The target is a YdhG-like domain-containing protein from Tissierella.

Target sequence: MQESVKLKTIDEYIGTCSEEIQPKLRKLRQIILDASPELTEKISWNMPTFYFKGNVIHFAAHKRHIGLYCGAETVKVFSNILHSYKTSNGTIQISNDRELDIDLIQNIVRFNIEGNRNK

Starting minibinder: SRELRRRLRRLRRELRRLLRRLVRGEIDAEEFLDGVWERGHEAGDNPEVDRIVQEFLDLFMEYERRAAQ

This is the structural model for those sequences.
Amino acid sequence: MQESVKLKTIDEYIGTCSEEIQPKLRKLRQIILDASPELTEKISWNMPTFYFKGNVIHFAAHKRHIGLYCGAETVKVFSNILHSYKTSNGTIQISNDRELDIDLIQNIVRFNIEGNRNK
Amino acid sequence: SRELRRRLRRLRRELRRLLRRLVRGEIDAEEFLDGVWERGHEAGDNPEVDRIVQEFLDLFMEYERRAAQ
Repeated sequence: MQESVKLKTIDEYIGTCSEEIQPKLRKLRQIILDASPELTEKISWNMPTFYFKGNVIHFAAHKRHIGLYCGAETVKVFSNILHSYKTSNGTIQISNDRELDIDLIQNIVRFNIEGNRNK
Repeated sequence: SRELRRRLRRLRRELRRLLRRLVRGEIDAEEFLDGVWERGHEAGDNPEVDRIVQEFLDLFMEYERRAAQ
């Protein structure tokens, strides 16, 4: 199955992922959407993307973790409560066996929404 | 604007560097993709940014396809 097939929806993206991680990806999608009714979702850069006056957050499934792409300023702002996560400049890695932290994810999403709103 | 053009040139230069590191085996596919997506997000919501990011994602897909053969 070719990875280069153009994906149109987040459901299609999730369907290409391993069956074991699909429920967690569906939960992550819903957690993000529940942060604000102002969000729209799309596929951008071959991955799930959530949008409000600019990109708010993306995610992608890797072999052993989910990458949250939320931006360097946001990682820095939340650094005090990200000590147990592996992070890079703009990415938070959520291990596949780690439970999704609903409050953390929604606070990140809302922070980025407000950042875009004030632009 | 001049600011945007400088940002786009920097983005392209950085993504080119990431691709070279991937080809040399200095980083793996996940590190490459993370790097591309991080830099795309930082560069902002702009059609030119989207085009550049997608260009490098397409190059990555071709590289992976050739490696699988």

Nothing here has been measured: the structures and all effects on binding are model predictions.

### Variant 1: W37F+E38Q

As a result of W37F+E38Q, predicted affinity decreases. The binder's Trp37, on helix 2, packs against target Trp45, Met47, Ala60 and Tyr69 and hydrogen-bonds to the Trp45 backbone. Phe loses that bond and the Ala60 contact. Next door, Gln38 trades Glu's hydrogen bonds to target Ser88 and Thr91 for one to the Asn89 backbone. Either replacement could be responsible, and neither is kept.

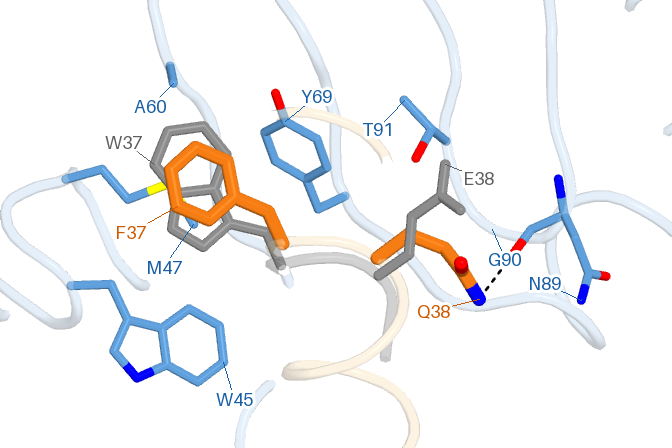
W37F+E38Q with target Trp45, Met47, Tyr69, Asn89 and Thr91, showing old side chains in gray, new ones in orange and target residues in blue. The close-ups each come from a single predicted structure, whose polar contacts are dashed; the text goes by what most predictions agree on, which may be fewer bonds.

### Variant 2: W37K+D50I+V53M

Predicted binding after W37K+D50I+V53M is far worse than that of the working design, still the starting sequence. No reliable complex emerges. All three original residues touch target Trp45, with helix 3's Asp50 hydrogen-bonding to it. Losing that bond while putting a charge against a nonpolar patch is a plausible cause.

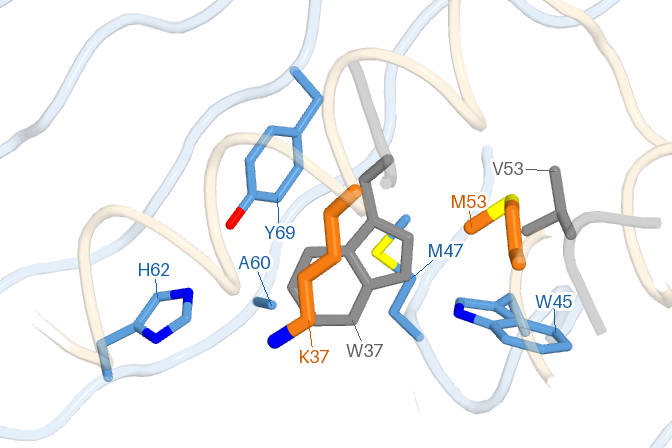
W37K and V53M with target Trp45, Met47 and Tyr69.

### Variant 3: W37M

The binder with W37M is predicted to roughly match the working design, which stays unchanged. Met covers target Trp45, Met47 and Tyr69, as Phe did, and binder Asp34 gains hydrogen bonds to target His65 and Gln93. Trp's backbone bond looks dispensable, which casts suspicion on E38Q in variant 1.

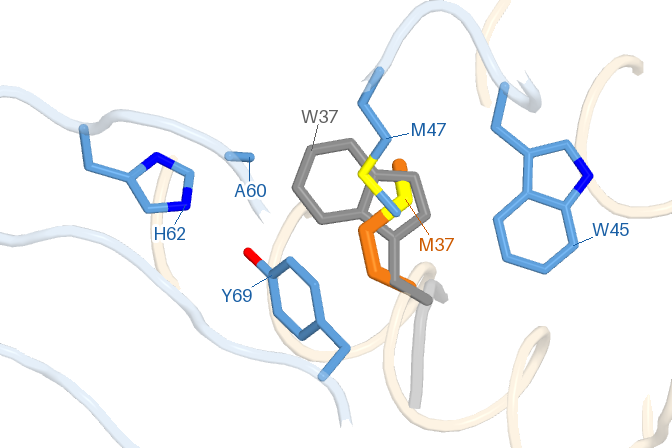
W37M with target Trp45, Met47, Ala60 and Tyr69.

### Variant 4: H41L+E64L

H41L+E64L greatly boosts predicted affinity and becomes the working design. On helix 2, His41 hydrogen-bonds to target His58 and the Cys70 backbone, whereas Leu packs against target Trp45 and Tyr69. Binder Glu42 also switches from target Ala72 to Asn89. Nonpolar packing may be worth more here than His's bonds, which come at the cost of shedding water. Position 64, on helix 3, makes no lasting contact either way, but an indirect contribution can't be excluded.

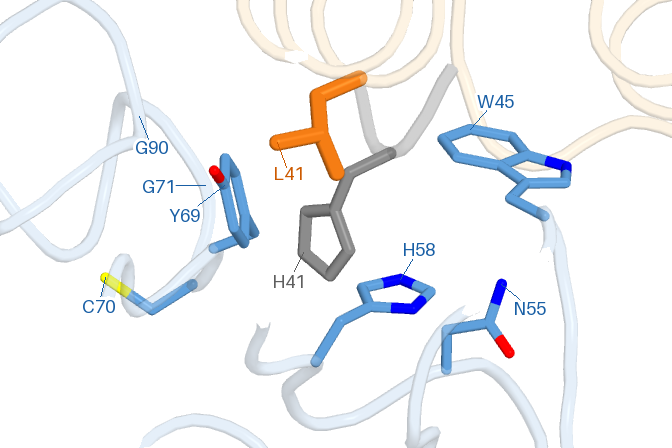
H41L with target Trp45, Asn55, His58, Tyr69 and Cys70.

### Variant 5: D34F+E42S+Q54F

Versus the working design, D34F+E42S+Q54F is predicted to bind far worse. The binder's Asp34, Glu42 and Gln54 hydrogen-bond to target Tyr69, Asn89 and Asn46, respectively. Phe side chains cannot make such bonds, and Ser may be too short. With no dependable structure for the variant, the cause stays uncertain.

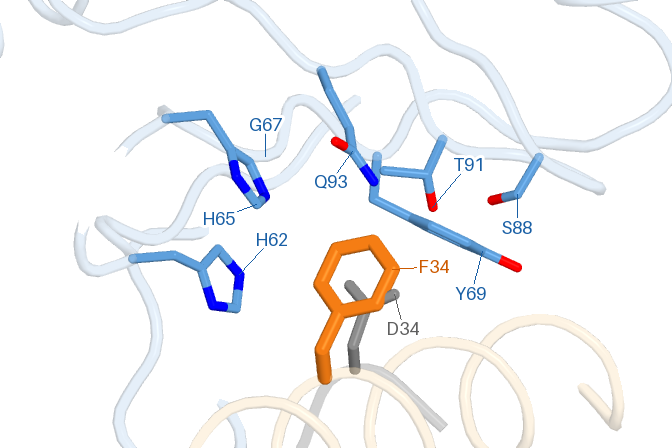
D34F with target His62, His65, Tyr69 and Gln93.

### Variant 6: M61F

The M61F variant's predicted binding falls short of the working design's. Met61, on helix 3, only grazes the target. Phe settles against target Val5 and Asn46, while binder Leu57 loses Asn46 and Glu42 loses its packing with target Asn89. The rigid ring may be nudging the rest of the interface out of place.

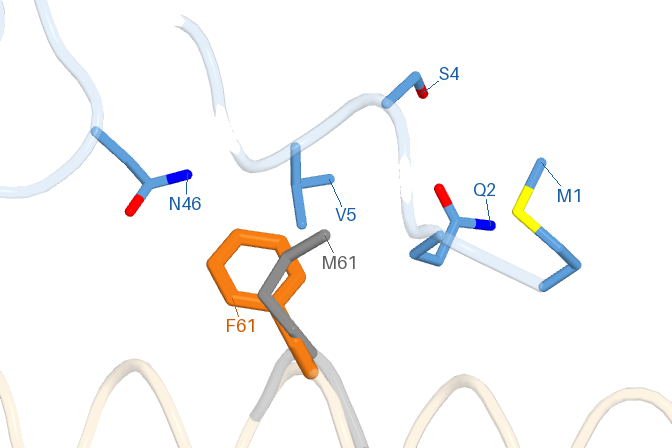
M61F with target Met1, Ser4, Val5 and Asn46.

### Variant 7: D34E+W37Y+L41W

As a result of D34E+W37Y+L41W, predicted affinity increases, and all three replacements are carried forward. The longer Glu34 keeps the hydrogen bond to target Tyr69 and adds His62, His65 and Gln93. Tyr37 covers less than Trp did, just target Met47 and Tyr69.

Trp41 spreads over the target's Asn55 to His58 and Tyr69 to Gly71, far more surface than Leu reached. Binder Glu42 returns to the target's Ala72 backbone, and binder Asp45 bonds to target Tyr51. A broad ring seems suited to the site at 41, though its share of the gain isn't isolated.

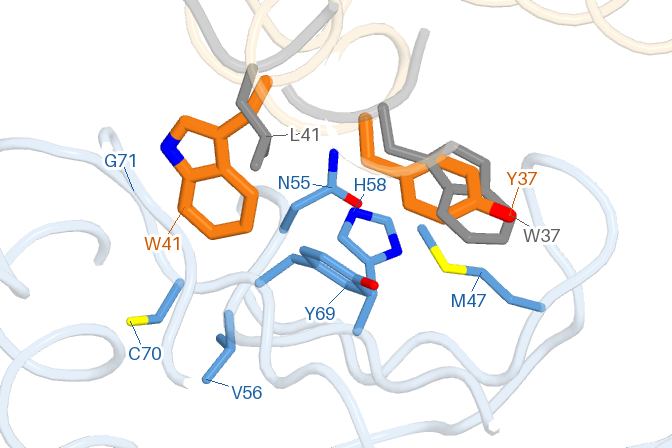
L41W and W37Y with target Met47, Asn55, His58, Tyr69 and Cys70.

### Variant 8: Y37W+M61F

Predicted binding after Y37W+M61F is worse than that of the working design. Trp37 recovers its original contacts, including the bond to the target's Trp45 backbone, and Phe61 touches target Ser4, but binder Glu34 loses its bond to target Tyr69. M61F was already unfavorable alone, so this says little against Trp37.

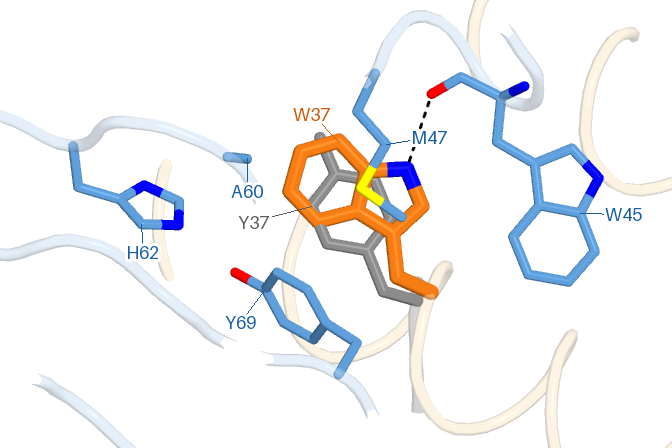
Y37W with target Trp45, Met47, Ala60 and Tyr69.

### Variant 9: E34H

The binder with E34H is predicted to outbind the working design and takes its place. His34 keeps hydrogen bonds to target His65 and Tyr69, gives up those to His62 and Gln93, and packs among His62, His65, Tyr69 and Thr91. A polar, mostly neutral side chain may be easier to bury here than a carboxylate.

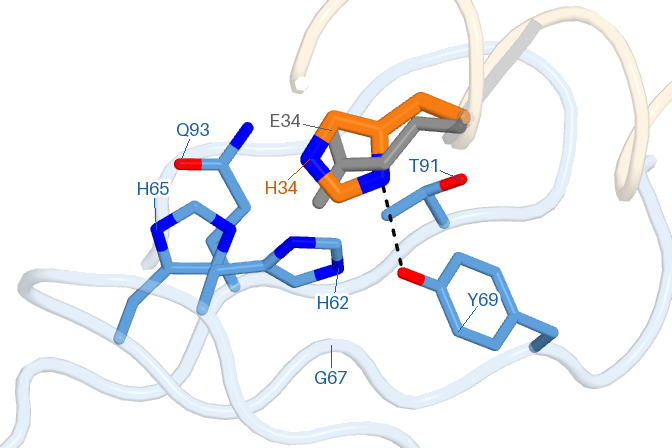
E34H with target His62, His65, Tyr69, Thr91 and Gln93.

### Variant 10: E30A+E42Q+V53E

E30A+E42Q+V53E severely compromises predicted affinity, leaving no credible binding mode. Ala30 removes most of a helix 2 side chain that rests on target His62 and His65. Gln42 alters the partner of the target's Ala72 backbone, and Glu53 puts a charge where Val packs against target Trp45. Any of these could contribute.

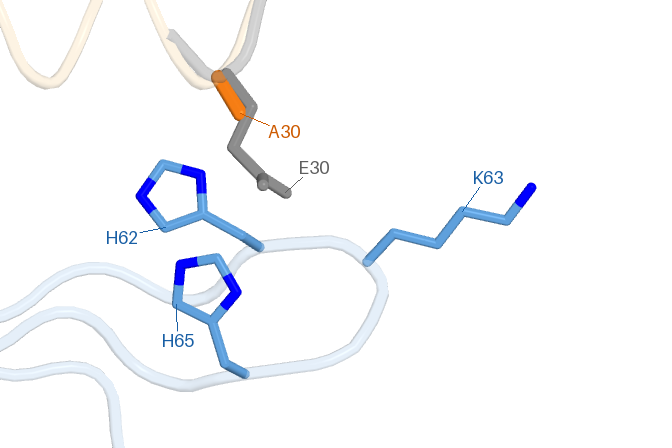
E30A, with the variant superimposed on the earlier design's pose, beside target His62, Lys63 and His65.

### Variant 11: G40I+D45H+V53I

Versus the working design, G40I+D45H+V53I is expected to bind far worse, and its placement on the target is unresolved. Binder Gly40, on helix 2, just brushes target Trp45, so Ile there and at 53 could crowd that ring. His45 also replaces the binder's loop Asp, which hydrogen-bonds to target Tyr51 and packs by Gly54.

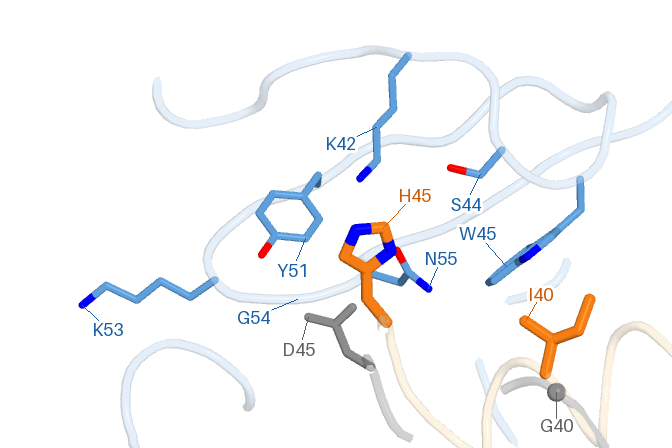
D45H and G40I with target Trp45, Tyr51 and Gly54.

### Variant 12: G40K

The G40K variant's predicted binding falls far below the working design's, again without a trustworthy complex. This time position 40 is isolated. Gly hardly contacts anything on the target, so its value probably lies in leaving room, either for target Trp45 or for the binder's own helices to pack.

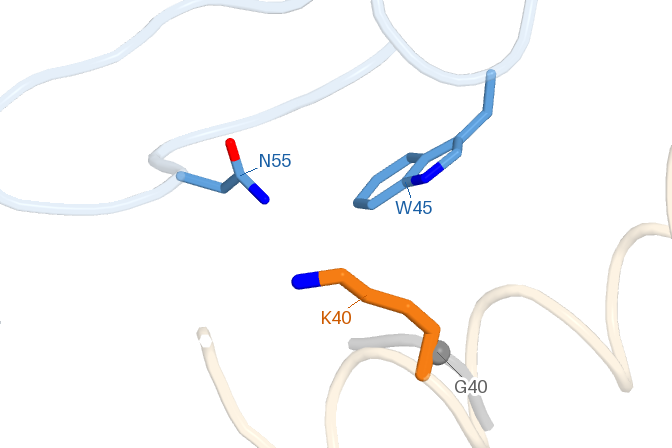
G40K with target Trp45 and Asn55.

### Variant 13: E38R

As a result of E38R, predicted affinity decreases. Glu38 hydrogen-bonds to target Ser88 and Thr91 and lies along Asn89 and Gly90, while Arg keeps only Asn89. Binder residues 30, 33 and 34 also lose their packing on target His62. Gln lost the same hydrogen bonds in variant 1, suggesting that these hydroxyls prefer a carboxylate.

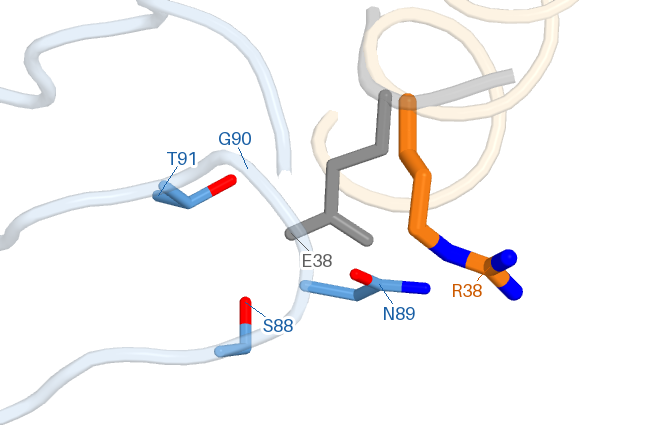
E38R with target Ser88, Asn89, Gly90 and Thr91.

### Variant 14: Q54N

Predicted binding after Q54N is about on par with that of the working design, so Gln stays. The shorter Asn, on helix 3, loses the hydrogen bond to target Asn46 and only skims Trp45. That bond apparently adds little.

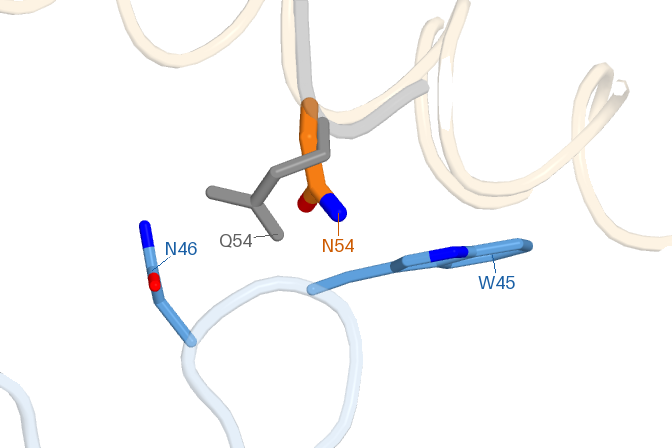
Q54N with target Trp45 and Asn46.

### Variant 15: H34T

The binder with H34T is predicted to roughly match the working design, and His stays. Thr touches only target Thr91, giving up His62, His65 and Tyr69, while binder Glu38 gains a bond to the target's Asn89 backbone. His34's many contacts thus seem replaceable, and the gain in variant 9 may owe more to removing the negative charge.

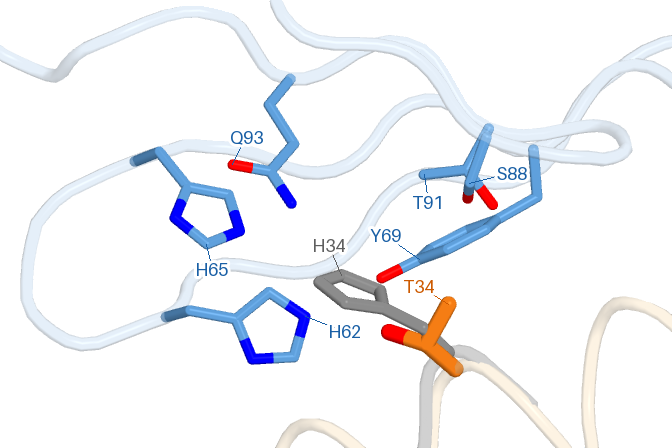
H34T with target His62, His65, Tyr69 and Thr91.

### Variant 16: H34T+Y37F+M61E

H34T+Y37F+M61E leaves predicted affinity about the same and is not adopted. Thr34 behaves as before. Phe37 packs against target Trp45, Met47 and Tyr69, just as Tyr does in the working design, so the hydroxyl looks unnecessary. Glu61 adds a hydrogen bond to target Asn46 with no evident net benefit.

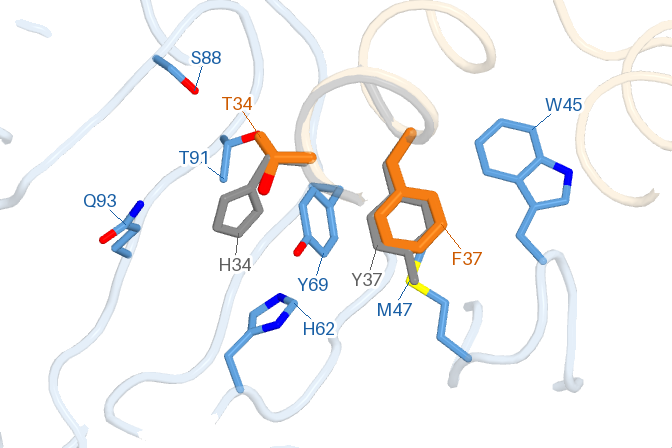
H34T and Y37F with target Trp45, Met47, Tyr69 and Thr91.

### Variant 17: G40F+V53Y

Versus the working design, G40F+V53Y is predicted to bind far worse. Phe40 packs against target Trp45, and Tyr53 packs and hydrogen-bonds with both Trp45 and Asn46. Binder Asp45 even gains a salt bridge to target Lys42. However, the binder's Tyr37 loses target Trp45, Glu30 loses target His62, and Glu42 loses target Ala72. The added bulk probably pushes helix 2 out of position, consistent with the other replacements of Gly40.

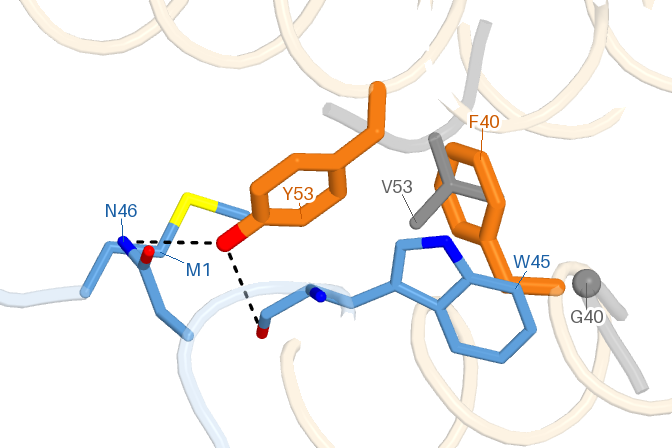
V53Y and G40F with target Met1, Trp45 and Asn46.

### Variant 18: R65H

The R65H variant's predicted binding parallels the working design's, and Arg stays. Neither side chain at this helix 3 position makes lasting contact with the target, so little change is unsurprising.

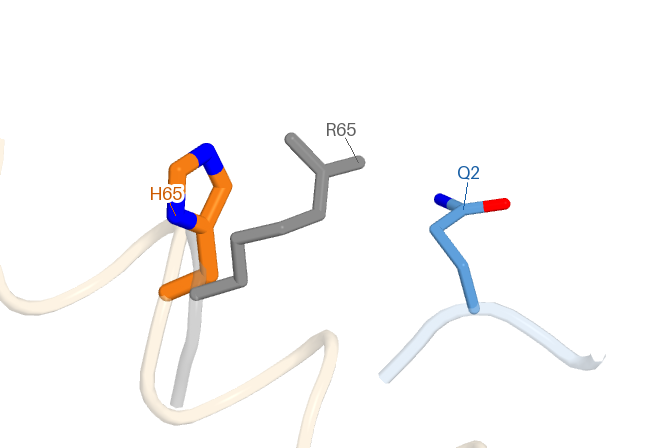
R65H with target Gln2.

### What this target wants from a binder

The best design comes from variant 9. It carries D34H+W37Y+H41W+E64L relative to the start and is predicted to bind far better, with a confidently modelled interface.

Final sequence: SRELRRRLRRLRRELRRLLRRLVRGEIDAEEFLHGVYERGWEAGDNPEVDRIVQEFLDLFMEYLRRAAQ

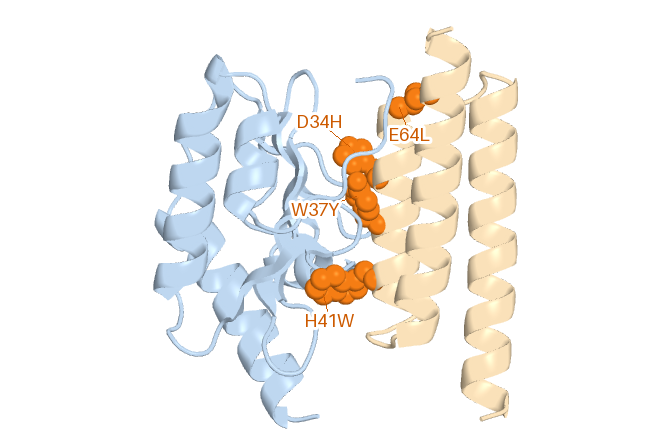
The whole final complex, with the target in pale blue, the binder in pale orange and side chains that differ from the start as orange spheres.

The predictions favor an interface carried mainly by binder helix 2. Position 41 does best with a large nonpolar side chain, here Trp across target Asn55, Val56, His58 and Tyr69 to Gly71, although both gains involving it came with other replacements. Position 37 accepts aromatics or Met against target Trp45, Met47 and Tyr69. Position 34 favors a polar, largely uncharged residue such as His or Thr near target Thr91, and position 38 favors Glu facing target Ser88 and Thr91.

Around that core, binder Glu30 and Leu33 rest on target His62, Glu42 meets the target's Ala72 backbone, and binder Asp45 bonds to target Tyr51. Helix 3 holds target Trp45 with Asp50, Val53 and Leu57. None of these was replaced alone, so keeping them is a cautious default.

The predictions argue against enlarging the binder's Gly40, reversing the charge at 38 or placing Phe at 61. With less certainty, they also disfavor charge at 37, and charge or extra bulk at 53. New contacts at the edge are a poor trade when the modelled core loosens to make room for them.